# Reading a nanobody interface through its substitutions

The target is a DUF4296 domain-containing protein from Pontibacter.

Target sequence: MIPQPKMVRILADIHTVEALIEQHVSYPDTALMVFNKEQADILEKHGVKQEEFKATYDYYLNHIAEMDKLYEIVVDTLSVRESKEQAAQGIQPQEQDPAPAGPVPPTVN

Starting nanobody, numbered sequentially along the chain: EVQLVESGGGVVQPGRSLRLSCAASGFTIRYNYMSWVRQAPGKGLEWIGDISPTGSTRYNPSLKSLVTISRDDSTNTLYLQMNSLRAEDTAIYYCAKSEFISRRVPVLWGKGTLVTVSS

Predicted complex (target, then binder):
């Protein structure tokens, strides 16, 4: 059983990658190959096996109230990621000291 | 038993609207990638669109202005709203469920519902 905080991060990563594939990959067979690889990489990054993720996801599918709470957090996480990405796109690179104290990009560039 | 049952098809005049339903049993549609696909006579499968567990929808760009996908979690039912129907929209319409959270691999299909657009 994957702990909830880790499950949130995994699901947020998976949904982020799916959205990126949709934006950048037109051919369905190529998109499938890319998604399968990216999902495997996400699970490996978080130190979980496919079987463990499947078992945890199936648990939530049978416990709808807990799934609802889990996905509230996932959606909030994705909203925060989207806001950070928009700020990074709207800000020219990397200077901490333009006259305004604007948002700092999330990468150290 | 896990199954999908489409309904709401029939004969409709051009320019009219139609809503198709897909009732799911044996699993919860809210947390799966669910899609609509159609097959016109003599043609291959055409992807219409899908809805993600987070509620995000995607559509075939050629159909985007004419279709809307939604779901009702309380009845475990997926919907396809089609507007301004044309003769070329005549097809068998299928709903599908993907494995896990992979929107790319449909693994469960309904039997389909026929929509005939005829004047």
């Amino acid at each position: 059983m994957i702990p909830q905080p880790k499950m949130v991060r995994i699901l947020a990563d998976i949904h982020t990658v799916e959205a990126l594939i949709e934006q950048h990959v037109s051919y369905p067979d190529t998109a499938l190959m890319v998604f399968n690889k990216e999902q495997a990489d996400i699970l490996e990054k978080h130190g979980v096996k496919q079987e463990e993720f499947k078992a945890t996801y199936d648990y939530y599918l049978n416990h709808i109230a807990e799934m609802d709470k889990l996905y509230e957090i996932v959606v909030d996480t994705l909203s925060v990621r989207e806001s950070k990405e928009q700020a990074a796109q709207g800000i020219q690179p990397q200077e901490q000291d333009p006259a305004p104290a604007g948002p700092v990009p999330p990468t150290v560039n | 038993e896990v199954q999908l049952v489409e309904s709401g098809g029939g004969v409709v005049q051009p320019g009219r609207s139609l809503r198709l339903s897909c009732a799911a049993s044996g699993f919860t549609i809210r947390y799966n990638y669910m899609s609509w696909v159609r097959q016109a006579p003599g043609k291959g499968l055409e992807w219409i669109g899908d809805i993600s567990p987070t509620g995000s929808t995607r559509y075939n760009p050629s159909l985007k202005s004419l279709v809307t996908i939604s779901r009702d979690d309380s009845t475990n039912t997926l919907y396809l709203q089609m507007n301004s129907l044309r003769a070329e929209d005549t097809a068998i319409y299928y709903c599908a469920k993907s494995e896990f959270i992979s929107r790319r691999v449909p693994v469960l299909w309904g039997k389909g519902t026929l929509v005939t657009v005829s004047s």

All structures and changes in binding described here are predictions, not measurements.

## The CDR1 and CDR2 loops

Problem: The first mutant changes binder Tyr31 to Met. This CDR1 tyrosine lies against target Ile64, Met67, Asp68 and Tyr71, hydrogen-bonds to Asp68, and makes a backbone hydrogen bond to target Tyr57. How does methionine fare?

Solution: Predicted binding is far weaker, and the starting design remains the current lead. The mutant cannot be placed reliably on the target. Methionine probably lacks the flat ring and hydroxyl that this site uses.

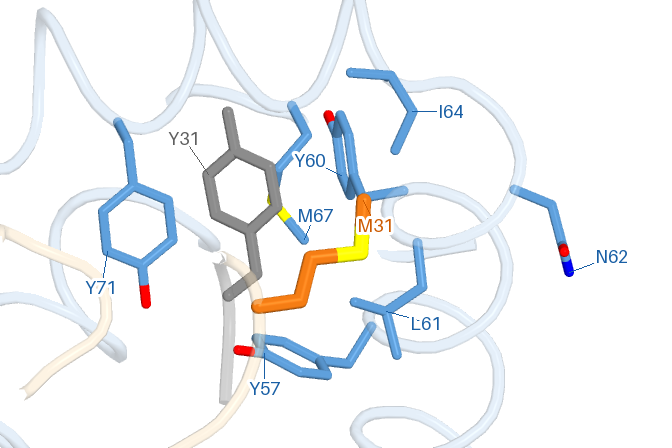
Tyr31 to Met overlaid on the earlier pose, with the old side chain gray, the new one orange and target residues, including Tyr57, Met67 and Tyr71, blue. The close-ups each come from a single predicted structure, whose polar contacts are dashed; the text goes by what most predictions agree on, which may be fewer bonds.

Problem: Binder Tyr33 touches target His15 and Glu18 and hydrogen-bonds to the histidine. What follows from changing Tyr33 to Met?

Solution: Computed binding goes down. No dependable complex emerges, but losing an aromatic ring against this helix is a plausible cause.

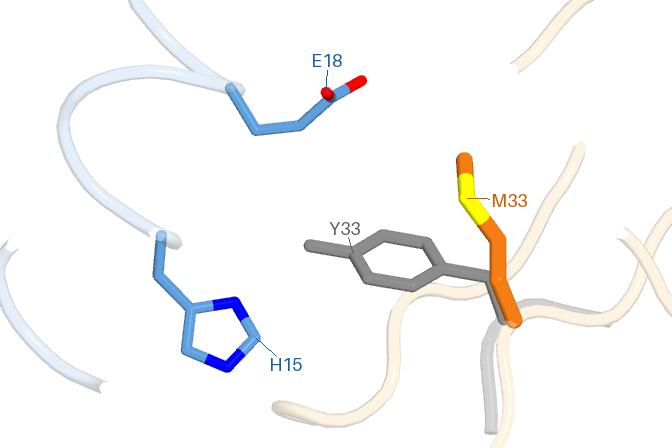
Tyr33 to Met on the earlier pose, beside target His15 and Glu18.

Problem: In CDR2, Pro53 rests against target Tyr71. What is the effect of changing Pro53 to Met?

Solution: The predicted effect is negative, and the new contacts are uncertain. Compact, rigid proline may hold the loop in a shape that suits this surface.

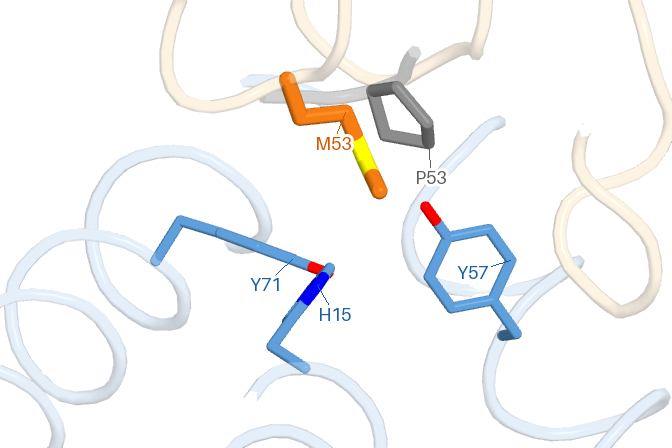
Pro53 to Met, with target His15, Tyr57 and Tyr71.

## Across CDR1 and CDR3

Problem: One mutant combines Thr28 to Tyr, Tyr33 to His and Phe100 to Gln. Thr28 touches target Ile64, Tyr33 meets target His15 and Glu18, and Phe100 has no consistent partner. How does it compare with the current lead?

Solution: It is a far poorer predicted binder. With three substitutions and no trustworthy structure, the loss cannot be assigned to any one.

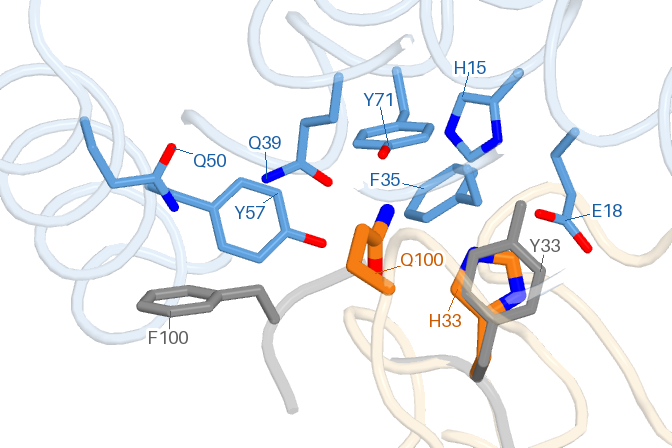
Phe100 to Gln and Tyr33 to His on the earlier pose, near target His15, Glu18 and Phe35.

Problem: Binder Tyr31 contacts target Tyr57 and the helical face from Ile64 to Tyr71. What happens on changing Tyr31 to Ile?

Solution: The mutant is predicted to bind far worse, and its placement is unresolved. As with methionine, hydrophobicity alone seems insufficient here.

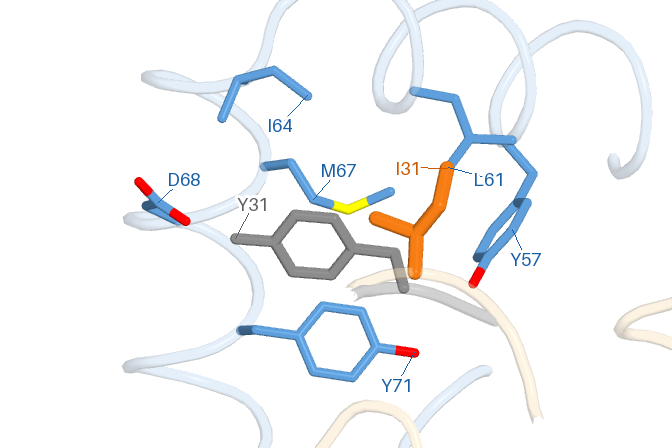
Tyr31 to Ile on the earlier pose, among target Ile64, Met67, Asp68 and Tyr71.

Problem: Tyr31 to Asp comes with Arg104 to Met and Val105 to Leu. Tyr31 bonds to target Asp68, Arg104 forms a salt bridge with target Glu22, and both CDR3 residues touch target Leu32. Which way does the prediction move?

Solution: Computed binding drops steeply, leaving no reliable pose. Aspartate could be repelled by target Asp68, though the CDR3 substitutions may also contribute.

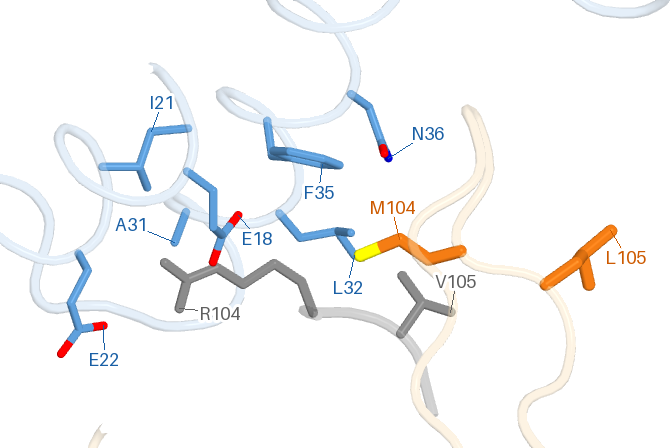
Arg104 to Met and Val105 to Leu on the earlier pose, near target Glu22 and Leu32.

Problem: Binder Ser102 only grazes target Asn36. What does changing Ser102 to Leu do?

Solution: Predicted binding is about the same, so the current lead stays. Leucine finds no lasting partner. The binder shifts, bringing framework Trp47 and Pro61 against target Pro28 and letting Arg104 hydrogen-bond to that residue's backbone, without a net benefit.

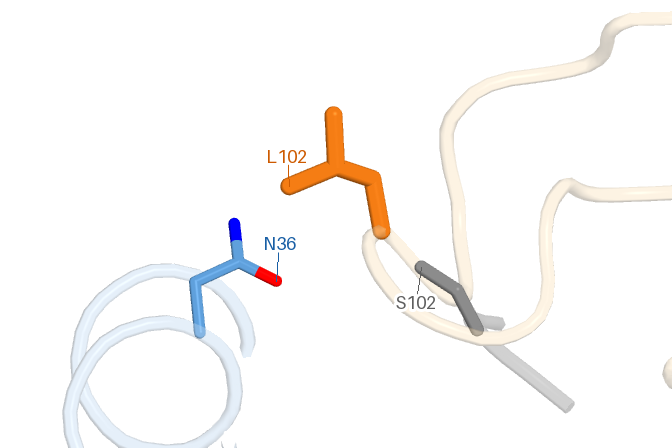
Ser102 to Leu near target Asn36, with the old binder overlaid on the new pose.

Problem: CDR1 receives Thr28 to Lys, Arg30 to His and Tyr31 to Phe. Thr28 contacts target Ile64, while Arg30 brushes target Asp68, a hydrogen-bond partner of Tyr31. What is the result?

Solution: This is a poorer predicted binder, with uncertain geometry. Phenylalanine keeps the ring but lacks the hydroxyl, which may matter, although its effect is not isolated.

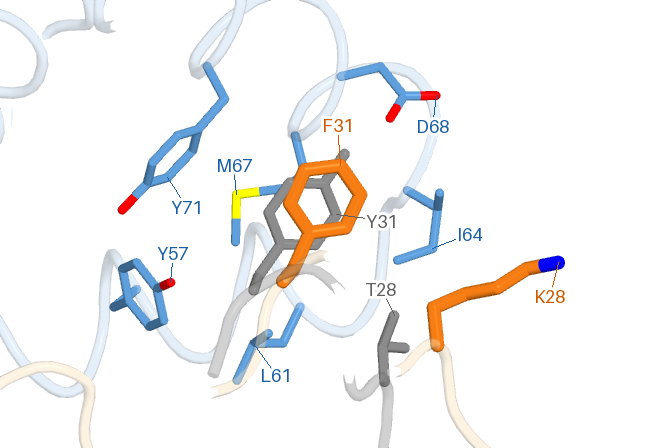
Tyr31 to Phe and Thr28 to Lys, with target Ile64, Asp68 and Tyr71.

Problem: Binder Arg104 pairs with target Glu22 and leans on target Leu32. How does Arg104 to Lys fare?

Solution: Computed binding is essentially unchanged, and arginine is retained. Lysine keeps the Leu32 contact but loses the salt bridge. In a shifted pose, binder Trp47 and Pro61 reach target Pro28, the Phe100 backbone bonds to target Gln39, and Arg103 stops packing against target Glu18. These gains and losses may cancel.

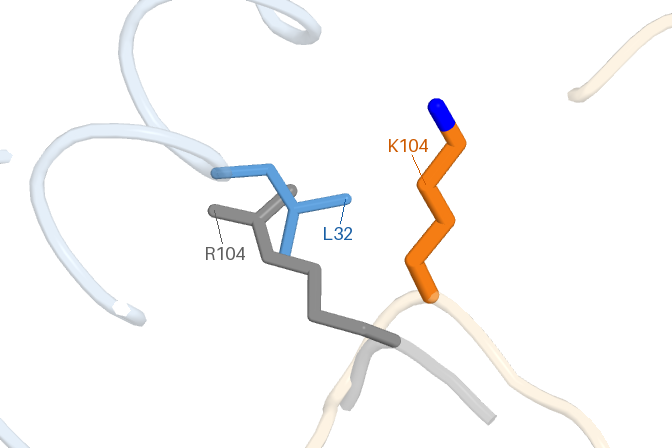
Arg104 to Lys beside target Leu32, with the old binder overlaid on the new pose.

Problem: Another mutant changes Ser102 to Asp, replacing the serine that skims target Asn36. What does the charge do?

Solution: Predicted binding is stronger, and this mutant becomes the current lead. Aspartate still hardly reaches Asn36. The pose shifts, setting binder Trp47 and Pro61 on target Pro28 and ending the packing of Arg103 against target Glu18. Similar shifts accompany neutral mutants, so the contacts do not explain the gain.

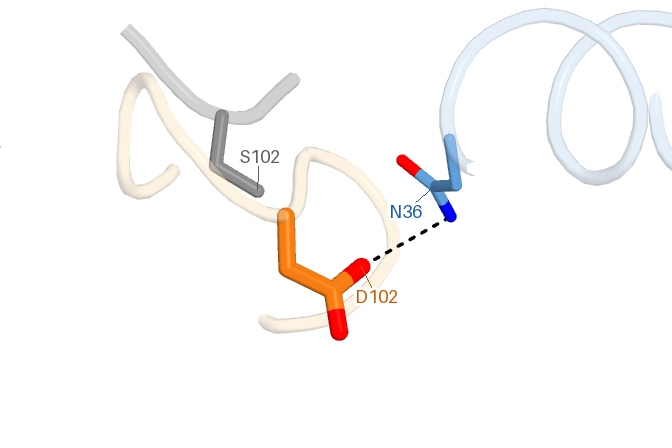
Ser102 to Asp near target Asn36, with the old binder overlaid on the new pose.

## The helical faces around target His15 and Phe53

Problem: With Asp102 carried forward, Thr54 to Leu is paired with Ile101 to Leu. In the current lead, Thr54 touches target His15, while Ile101 contacts target Phe53 and bonds through its backbone to target Gln39. How does the pair perform?

Solution: The predicted effect is positive, and both substitutions are kept. Leu54 adds contact with target Tyr71, and Leu101 adds packing against target Gln39, Leu43 and Gln50. Fuller nonpolar contact probably helps, at either site or both.

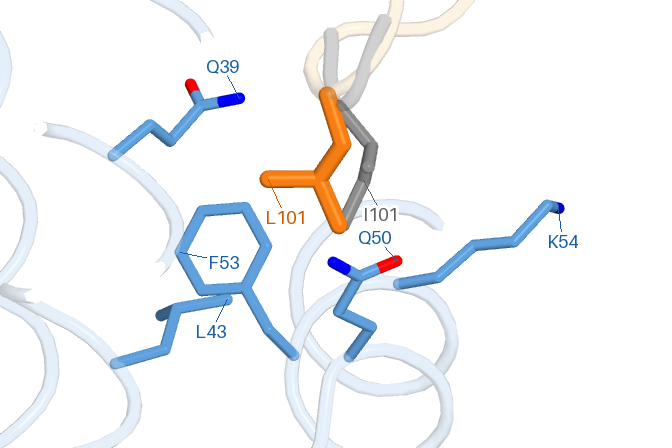
Ile101 to Leu, with target Gln39, Leu43, Gln50 and Phe53.

Problem: Next come Tyr31 to Trp, Asn32 to Trp and Pro53 to Tyr. Tyr31 engages target Tyr57, Met67, Asp68 and Tyr71, Asn32 touches target Leu61, and Pro53 meets target His15 and Tyr71. What do larger rings do?

Solution: Predicted binding is much weaker, and no clear docking arrangement results. Together, the bulky side chains may overcrowd the surface.

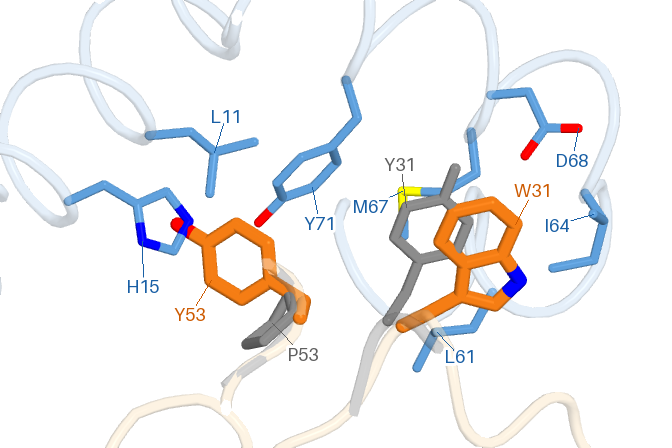
Tyr31 to Trp and Pro53 to Tyr on the earlier pose, near target His15, Asp68 and Tyr71.

Problem: Binder Phe100 now sits against target Leu11, Ile14, His15, Phe53 and Tyr57. What follows from Phe100 to Leu?

Solution: The mutant is a better predicted binder and becomes the current lead. Leu100 contacts target Phe53, Lys54 and Tyr57 and takes over the backbone bond to target Gln39. Binder Leu101 trades target Gln39 and Leu43 for Lys54, Asp102 bonds to target Asn36, and Arg58 reaches target Ala31. The smaller side chain may let CDR3 settle more comfortably.

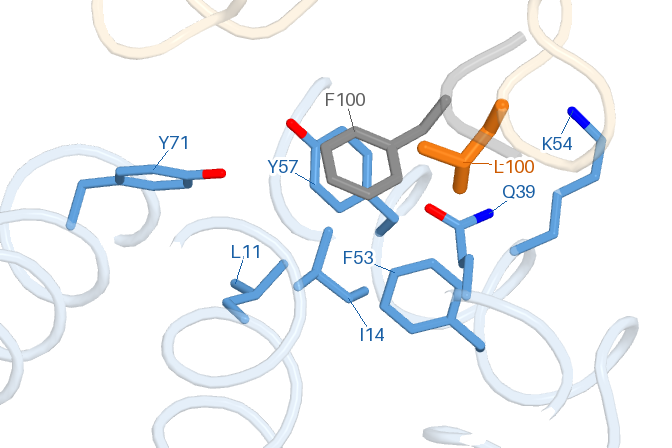
Phe100 to Leu, with target Gln39, Phe53, Lys54 and Tyr57.

## CDR2 and the surface around target Glu22

Problem: A mutant combines Asn32 to Arg, Pro53 to Asn and Ser56 to Lys. Pro53 lies against target His15 and Tyr71, while Asn32 and Ser56 lightly touch target Leu61 and Glu22, respectively. How does it compare?

Solution: Computed binding falls sharply, despite new interactions. Arg32 meets target Leu61, Asn53 bonds to target Tyr57 and Tyr71, and Lys56 and Arg30 form salt bridges with target Glu22 and Asp68, respectively. Binder Arg58 leaves target Ala31, and Arg103 loses a backbone bond to target Asn36. The contacts offer no clear explanation, though losing proline and burying polar groups could be costly.

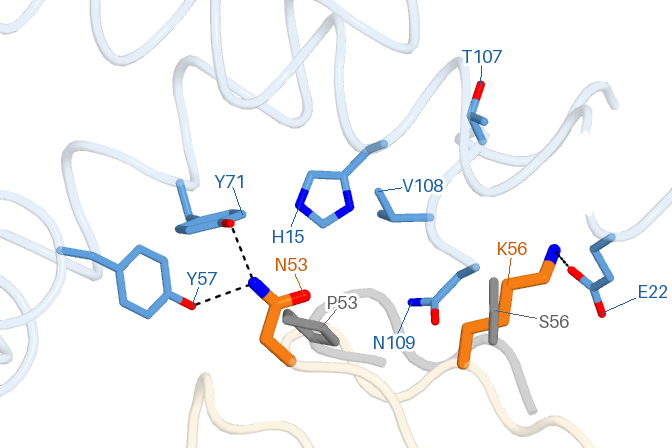
Pro53 to Asn and Ser56 to Lys, with target His15, Glu22, Tyr57 and Tyr71.

Problem: Tyr33 to Trp arrives with Arg58 to Ser and Val107 to Asp. Tyr33 touches and hydrogen-bonds to target Glu18. Arg58 bonds to the backbone of target Glu22 and Val25 and contacts Ala31, while binder Val107 has no regular partner. What is the outcome?

Solution: The mutant is predicted to bind better, and all three substitutions enter the current lead. Trp33 spans target Glu18 and Phe35, Ser58 bonds to target Glu22, and Asp107 remains unpartnered. Binder Ser52 gains a bond to target Glu18 and Leu101 regains target Gln39, while Leu100 loses target Gln39 and Lys54 and Asp102 loses its bond to target Asn36. The broader ring and short polar side chain may suit this helix, but neither is tested alone.

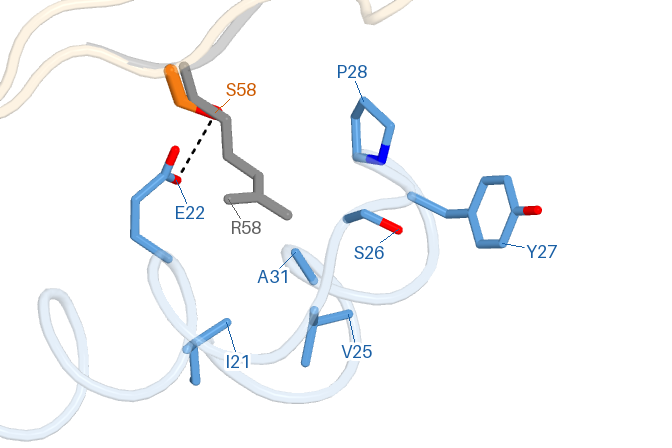
Arg58 to Ser, with target Glu22, Val25 and Ala31.

Problem: Thr57 to Ile joins Ser58 to Arg and Arg104 to Phe. Thr57 grazes target Glu22, and Ser58 bonds to it. Arg104 now contacts target Pro28 and Leu32, bonds to the Pro28 backbone and pairs with target Asp29. What happens?

Solution: Predicted binding is weaker. Arg58 forms salt bridges with target Glu18 and Glu22, but Ile57 has no stable contact and Phe104 keeps only target Leu32. Binder Trp33, Pro61 and Leu101 lose target Phe35, Pro28 and Gln50, respectively. These scattered losses probably outweigh the new charge pairs.

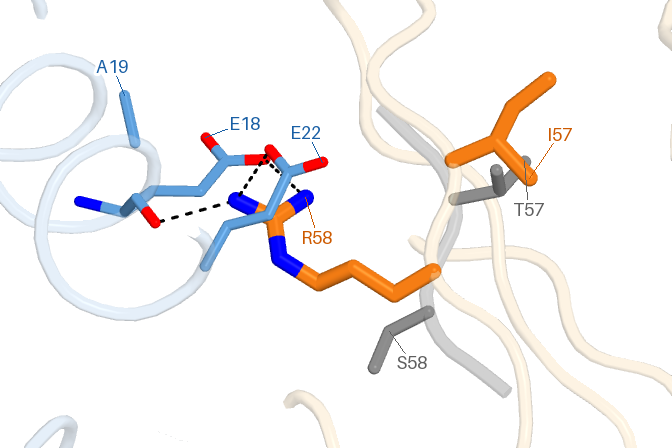
Ser58 to Arg and Thr57 to Ile, with target Glu18, Ala19 and Glu22.

Problem: Leu54 to Asn is combined with Arg104 to His. Leu54 covers target His15 and Tyr71, and Arg104 engages target Pro28, Asp29 and Leu32. How does this mutant fare?

Solution: It is a much poorer predicted binder. The pose shifts, Asn54 retains only target His15, His104 retains only target Leu32, and binder Arg103 loses Leu32. Reduced packing and the missing salt bridge may both contribute.

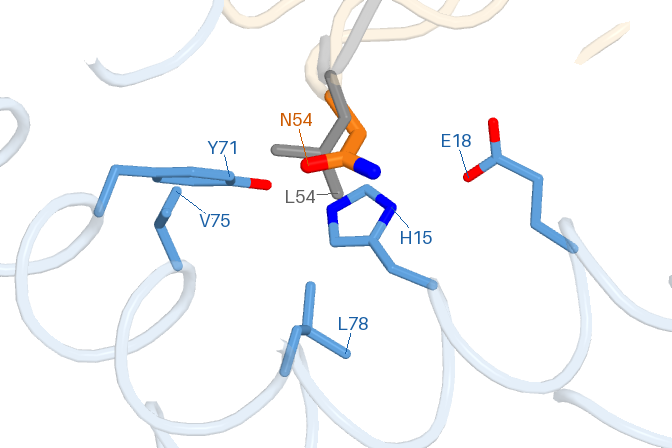
Leu54 to Asn, with target His15, Tyr71 and Val75.

## The whole interface

The best design carries Tyr33 to Trp, Thr54 to Leu, Arg58 to Ser, Phe100 to Leu, Ile101 to Leu, Ser102 to Asp and Val107 to Asp. It is predicted to bind far better than the start, with a confidently modelled interface.

Final sequence: EVQLVESGGGVVQPGRSLRLSCAASGFTIRYNWMSWVRQAPGKGLEWIGDISPLGSTSYNPSLKSLVTISRDDSTNTLYLQMNSLRAEDTAIYYCAKSELLDRRVPDLWGKGTLVTVSS

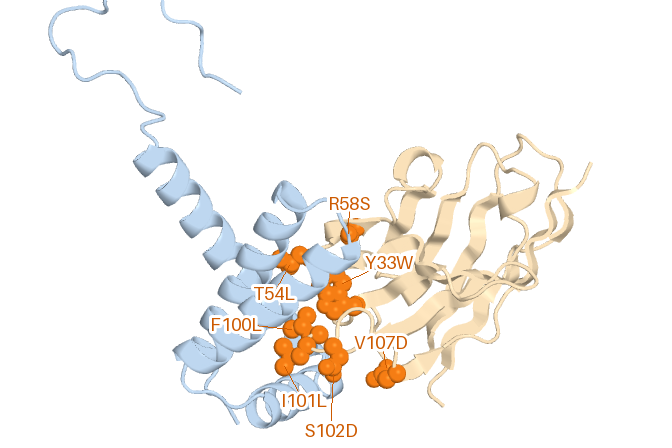
The final complex, with the target pale blue, the binder pale orange and side chains that differ from the start as orange spheres.

Around target Tyr71, the predictions favor a binder with tyrosine at 31 for packing and hydrogen bonding, compact proline at 53 and nonpolar leucine at 54. Beside target Glu18 and Glu22, they favor tryptophan at 33 together with serine at 58.

In CDR3, they favor leucines at 100 and 101 against target Phe53, and aspartate at 102, which in the final model joins Glu99 in pairing with target Lys54. Binder Arg103 covers target Leu32 and Phe35, while a long, positive side chain at 104 suits target Pro28 and Asp29, supported by framework Trp47 and Pro61.

The predictions argue against replacing binder Tyr31 or Pro53, removing the ring at 33 and, on the evidence of combined mutants only, giving up the charge at 104. Extra salt bridges alone do not ensure stronger predicted binding.